# Substitutions in a minibinder against an Alistipes lipocalin family protein

The binder covered a patch of loops and adjoining strands, rich in aromatic side chains, on a lipocalin family protein from Alistipes sp. All structures and effects on binding were computed, not measured.

Target sequence: MKKLFLILTIASLSFASCSKDEDKDPGNFDYDKELLYGTWRIVECMGITWPYQTTTATFRPDGTYHGQGYFGTGSGTYKLSGSRITCYVDGEKFMWYDVISLSGTTCNLVAYDDSGNIKITCIKQ

Starting binder, 67 residues: MLERFKFLIAIMKRIVKRASKKFSPEDVEKLKELYELARNTEDEEEFFYYVFAFFDVLEKAEEALAQ

Initially, helix 1 of the binder lay against target Phe71, Met95 and the segment from Ala111 to Ile118. Helix 3 met target Ile48, Trp50, Pro51, Tyr52 and Tyr70.

## Variant 1: A10S

A10S was predicted to bind better than the starting design. In helix 1, Ala10 had only grazed target Ser115, whereas serine hydrogen-bonded to target Asp113 and Ser115. A small hydroxyl probably suited this polar spot, and the substitution was kept.

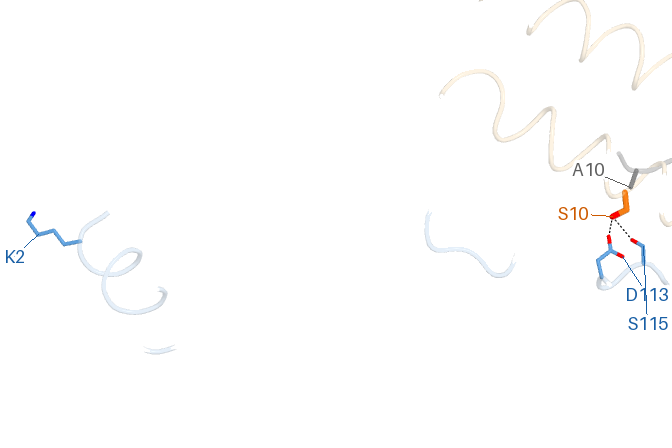
A10S near target Asp113 and Ser115, with the old side chain gray, the new one orange and target residues blue. Only one of the repeated predictions is pictured each time, with dashes for its possible hydrogen bonds; the text follows the consensus of the predictions, so the two can differ.

## Variant 2: F55A

With F55A, the modelled interaction grew stronger. In helix 3, Phe55 had rested against target Trp50, Tyr52 and Tyr70; alanine reached only Tyr52. Removing the ring may have let the binder settle differently, since its Leu8 gained a backbone hydrogen bond to target Tyr70, although Ser10 lost its bond to Ser115. F55A was carried forward.

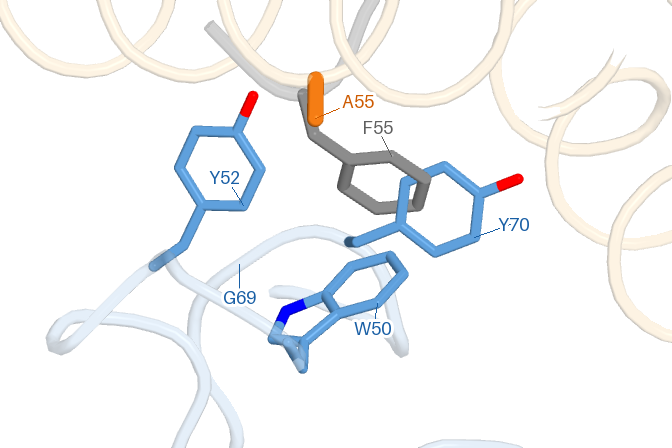
F55A beside target Trp50, Tyr52 and Tyr70.

## Variant 3: R18Q

R18Q left the prediction essentially unchanged. Arg18 in helix 1 had merely brushed target Phe94, and glutamine found no lasting partner, so little seemed to be at stake. It was not adopted.

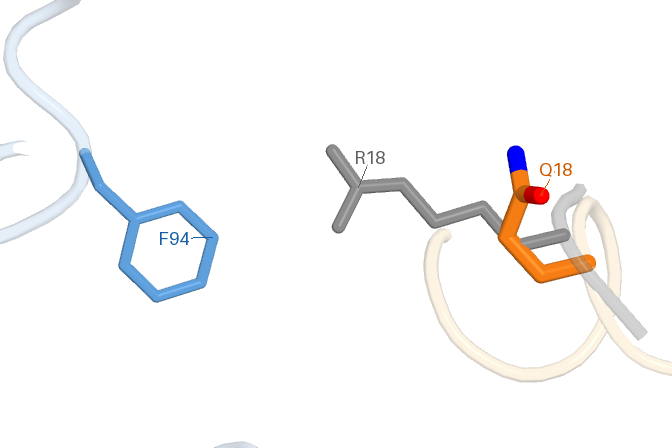
R18Q near target Phe94.

## Variant 4: A55K, E59R

The pair A55K and E59R was strongly disfavored by the calculation and discarded. In helix 3, Ala55 had touched target Tyr52 and Glu59 had hydrogen-bonded to target Thr54; the variant could not be placed reliably. Long cationic side chains may have fitted poorly here, but neither was tested alone.

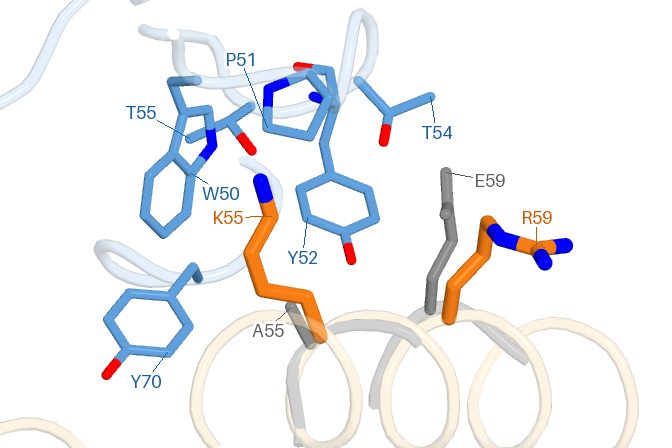
A55K and E59R, laid onto the earlier design's pose, near target Trp50, Tyr52 and Thr54.

## Variant 5: F7M, R14Q

F7M with R14Q performed about as well in silico as the best design so far. In helix 1, methionine preserved the contacts of Phe7 with target Met95 and the Ala111 to Ile118 segment, but missed Phe71. Glutamine gave up the salt bridge from Arg14 to target Asp113, perhaps offset by a restored bond from binder Ser10 to target Ser115. Neither was kept.

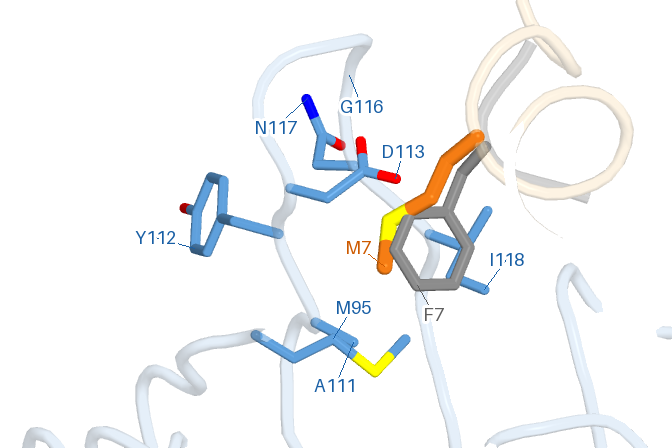
F7M among target Met95, Ala111, Tyr112 and Ile118.

## Variant 6: D56M

The calculation was indifferent to D56M. Methionine in helix 3 lay against target Tyr52, as Asp56 had, but without the hydrogen bond. Added nonpolar contact, including binder Phe52 with target Ile48, may have balanced the loss. The best design so far stood.

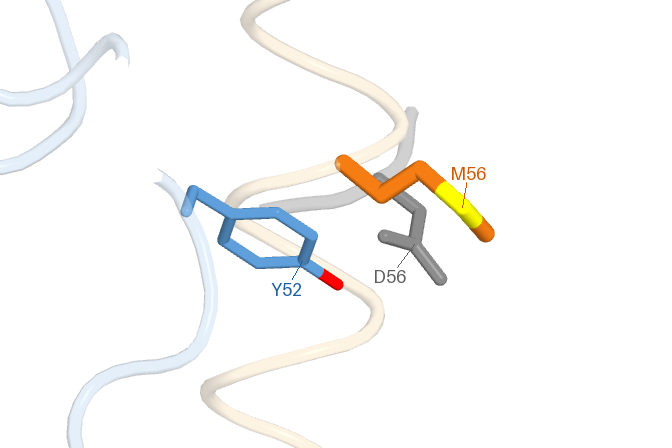
D56M beside target Tyr52.

## Variant 7: R18Q, D56M

Together, R18Q and D56M outperformed the best design so far in silico. Gln18 again had no persistent partner, while Met56 exchanged the aspartate's contact with target Tyr52 for one with Gln53. Binder Glu59 also reached Gln53, and binder Phe52 and Ala55 lost Tyr52. These shifts did not clearly explain why two individually neutral substitutions helped in combination. Both were retained.

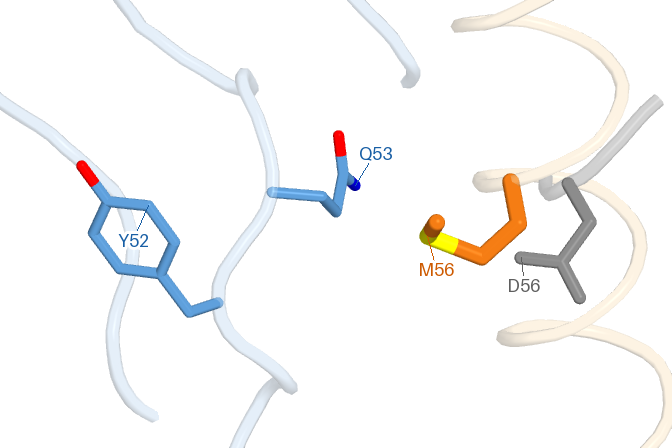
D56M near target Tyr52 and Gln53.

## Variant 8: R14K, I15V

R14K with I15V was favored by the calculation. In helix 1, lysine preserved the arginine's salt bridge to target Asp113 and contact with Phe94, and added a hydrogen bond to the Phe94 backbone. Ile15 had grazed target Tyr70, whereas valine skimmed the loop from Gly69 to Thr73. The shorter side chains may have seated the helix more closely, though their contributions were not separated. Both were carried forward.

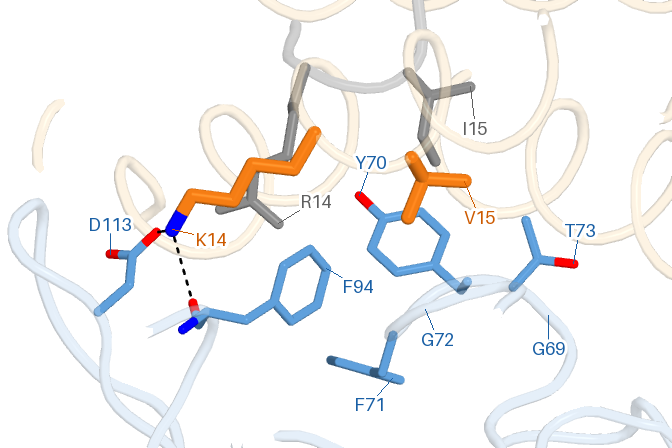
R14K and I15V with target Gly69 to Thr73, Phe94 and Asp113.

## Variant 9: E3Q, I11V

E3Q with I11V made no appreciable difference to predicted binding. Binder position 3, in a loop, stayed free of the target with either residue. In helix 1, valine reached target Tyr70, Phe71 and Met95 just as isoleucine had, suggesting a conservative exchange. The pair was not adopted.

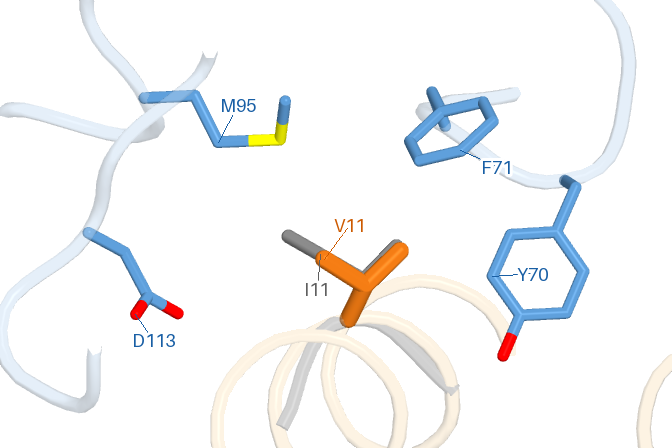
I11V beside target Tyr70, Phe71 and Met95.

## Variant 10: Y35R

Y35R was predicted to bind far worse and was dropped. Neither residue at this helix 2 position engaged the target, so direct contacts did not explain the result. Binder Gln18 lost its hold on target Gly72 and Thr73, possibly because the tyrosine had supported the arrangement of the helices.

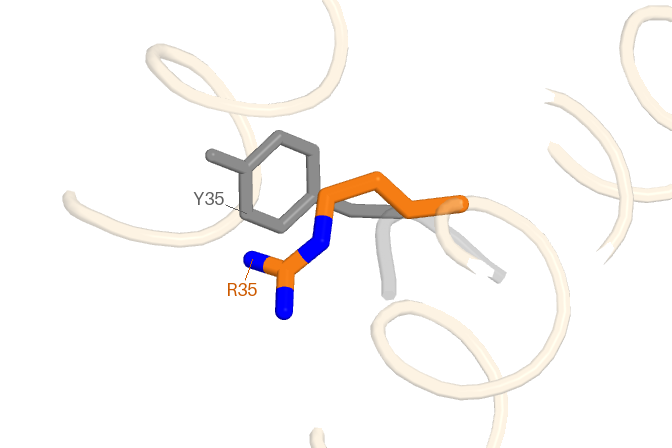
Y35R, with no target residue close enough to be drawn.

## Variant 11: K14Y, F52D

Under K14Y and F52D, the modelled interaction became much weaker. Binder Lys14 had bound target Asp113 and Phe94, and binder Phe52 had lain against target Ile48, Trp50, Pro51 and Tyr52; no dependable binding arrangement emerged for the variant. Placing a carboxylate against that nonpolar loop was a plausible cause, though the tyrosine could also have contributed. Both were rejected.

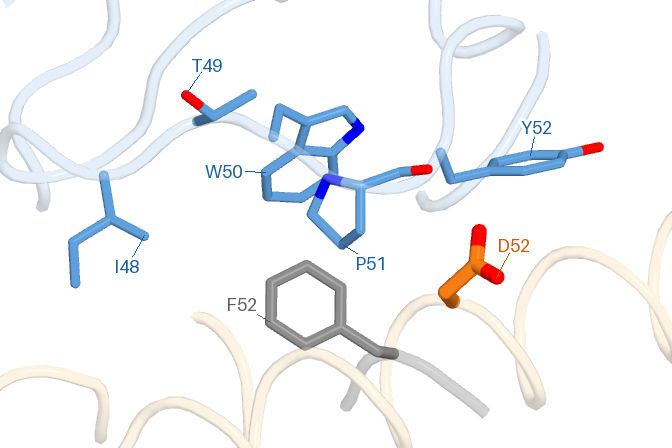
F52D beside the target loop from Ile48 to Tyr52.

## Variant 12: I11V

Alone, I11V was neither favored nor disfavored. Valine stayed against target Tyr70 and Phe71 but this time fell short of Met95, suggesting that the isoleucine's extra carbon was dispensable. Ile11 remained for the next variant.

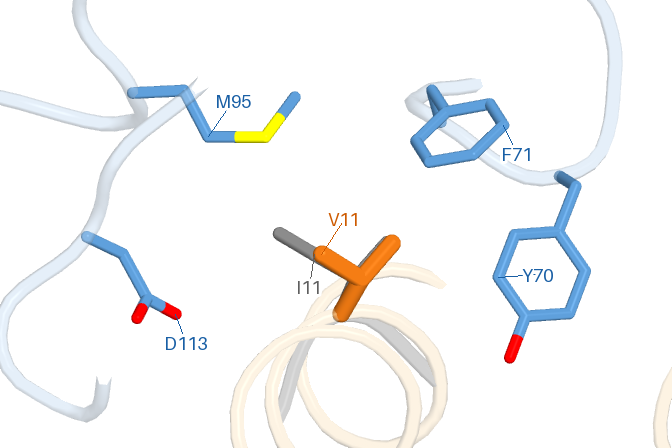
I11V near target Tyr70, Phe71 and Met95.

## Variant 13: F5R, I11V

F5R with I11V underperformed badly in silico. Binder Phe5, in the loop before helix 1, had covered target Met46, and arginine did not, although binder Arg4 and Phe48 picked up that contact. Val11 retained the isoleucine's partners. Because I11V alone was neutral, losing the aromatic ring was the likelier cause. The pair was discarded.

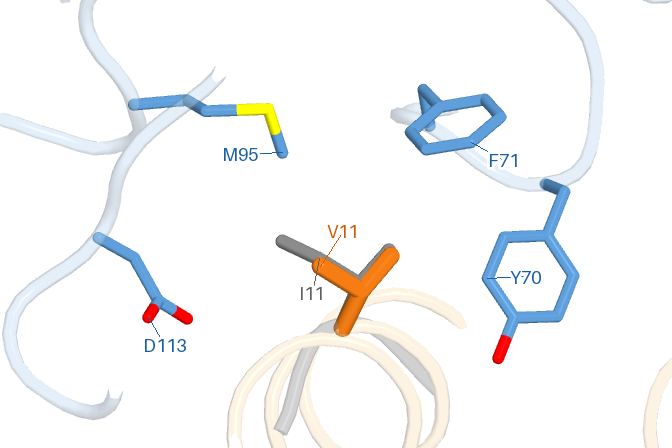
I11V with target Tyr70, Phe71 and Met95.

## Variant 14: I11V, E63L

I11V with E63L was predicted to bind better. Val11 held target Tyr70 and Phe71 but not Met95. In helix 3, Glu63 had lacked a partner, whereas leucine met target Thr54, as binder Glu62 now did too. Given the neutrality of I11V alone, the gain probably came from leucine's nonpolar contact with the threonine. Both were kept.

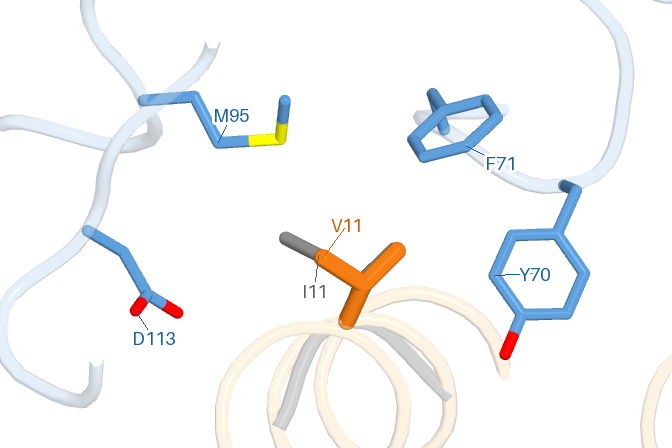
I11V next to target Tyr70, Phe71 and Met95.

## Variant 15: F7M, K22Y

The calculation heavily disfavored F7M with K22Y. Binder Met7 again lost only target Phe71. In helix 1, Lys22 had hydrogen-bonded to target Thr73, which tyrosine scarcely reached, and binder Gln18 came away from Gly72 and Thr73. F7M had been tolerated in variant 5, so disruption around Thr73 seemed the likelier explanation, though it was not isolated. Neither was retained.

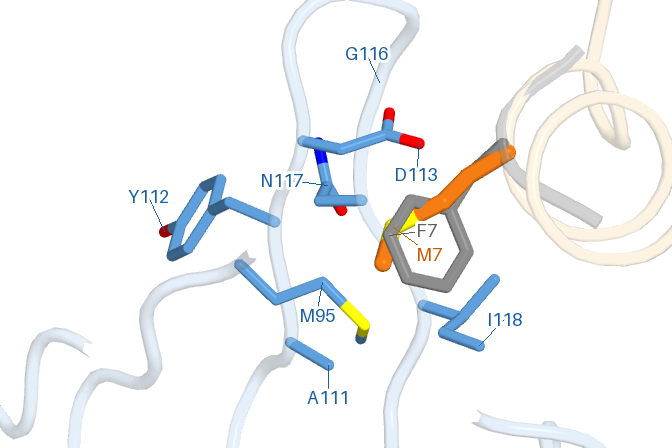
F7M against target Met95, Tyr112, Asp113 and Ile118.

## Variant 16: V15N, F52V

V15N with F52V greatly weakened the modelled interaction. Where binder Val15 had skimmed the target, asparagine hydrogen-bonded to the backbone of Tyr70 and Thr73, but binder Gln18 lost its own bond to Thr73. At binder position 52, valine still touched target Tyr52 but lost Trp50 and the backbone hydrogen bond. Either competition for the loop or reduced aromatic contact could have been responsible, and both substitutions were dropped.

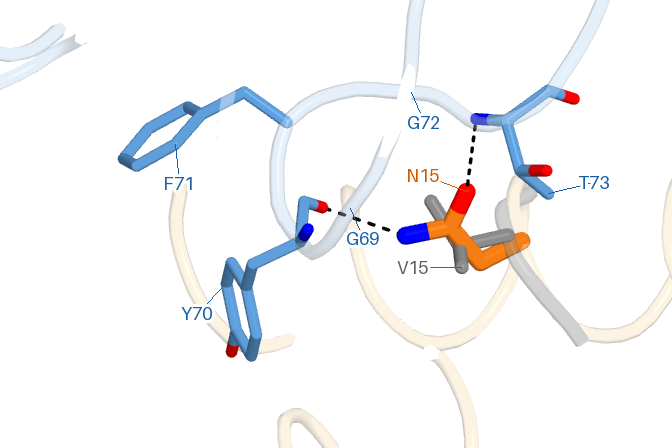
V15N along the target loop from Gly69 to Thr73.

## Variant 17: E62A

E62A was predicted to bind much worse and was rejected. In helix 3, Glu62 had touched target Thr54 and hydrogen-bonded to Gln68, Thr73 and the Gly69 backbone. Alanine could form none of those side-chain bonds, and the binder's placement became uncertain, implying that the carboxylate was an anchor.

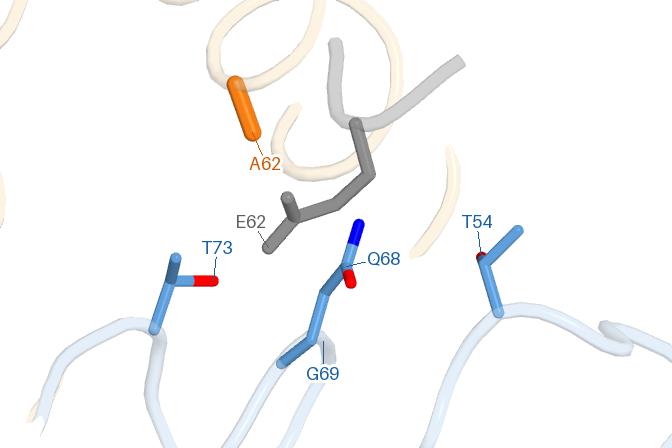
E62A near target Thr54, Gln68, Gly69 and Thr73.

## Variant 18: F54Y, E62K

F54Y with E62K fell far short of the best design so far in silico. Binder Phe54 had rested on target Tyr70, and lysine replaced the hydrogen-bond acceptor at binder position 62 with a donor of opposite charge. No trustworthy complex resulted. As with E62A, losing the carboxylate could have sufficed, leaving the effect of F54Y unknown. Neither was kept.

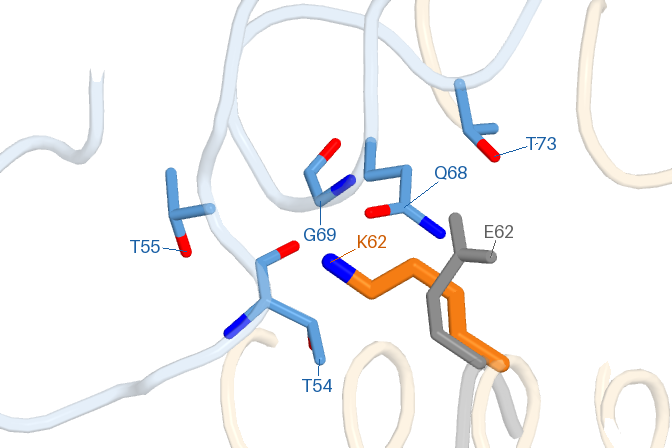
E62K, laid onto the earlier design's pose, near target Thr54, Gln68, Gly69 and Thr73.

## The final design

Variant 14 was the best overall, carrying A10S, I11V, R14K, I15V, R18Q, F55A, D56M and E63L. It was predicted to bind far better than the start, with a confidently modelled interface.

Final sequence: MLERFKFLISVMKKVVKQASKKFSPEDVEKLKELYELARNTEDEEEFFYYVFAFAMVLEKAELALAQ

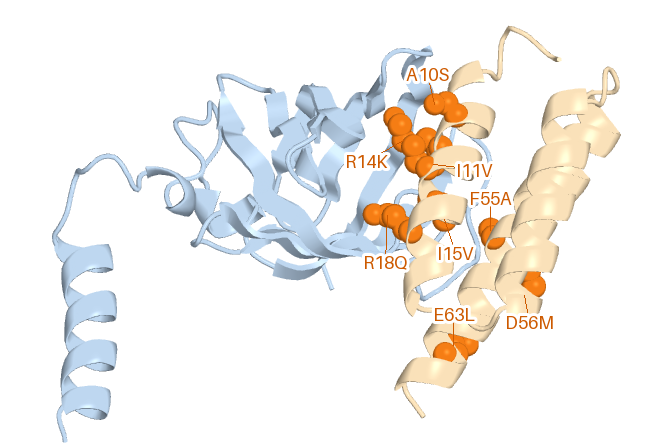
The final complex, with the target pale blue, the binder pale orange and side chains that differ from the start as orange spheres.

## What the target wants from a binder

The predictions favored nonpolar cover for the target's hydrophobic loops and strands: binder Phe5 on Met46, Phe7 between Phe71 and Ile118, valine or isoleucine at position 11 against Tyr70 and Phe71, and Phe52 against Trp50 and Tyr52. At binder position 55, alanine was preferred to phenylalanine, and leucine at 63 appeared to suit target Thr54.

Among polar contacts, the clearest preference was for binder Glu62, bonded to target Gln68, Gly69 and Thr73. Serine at binder position 10 was favored beside target Asp113. Lys14 paired with the same aspartate, although an earlier variant tolerated losing that salt bridge, and binder Gln18 and Lys22 held target Thr73.

The calculations argued against replacing binder Glu62 or putting arginine in place of Tyr35, even though the latter lay outside the interface. With less certainty, because they came from paired substitutions, they also discouraged arginine at binder position 5, tyrosine at 22, aspartate or valine at 52, and positive charges at 55 and 59 together.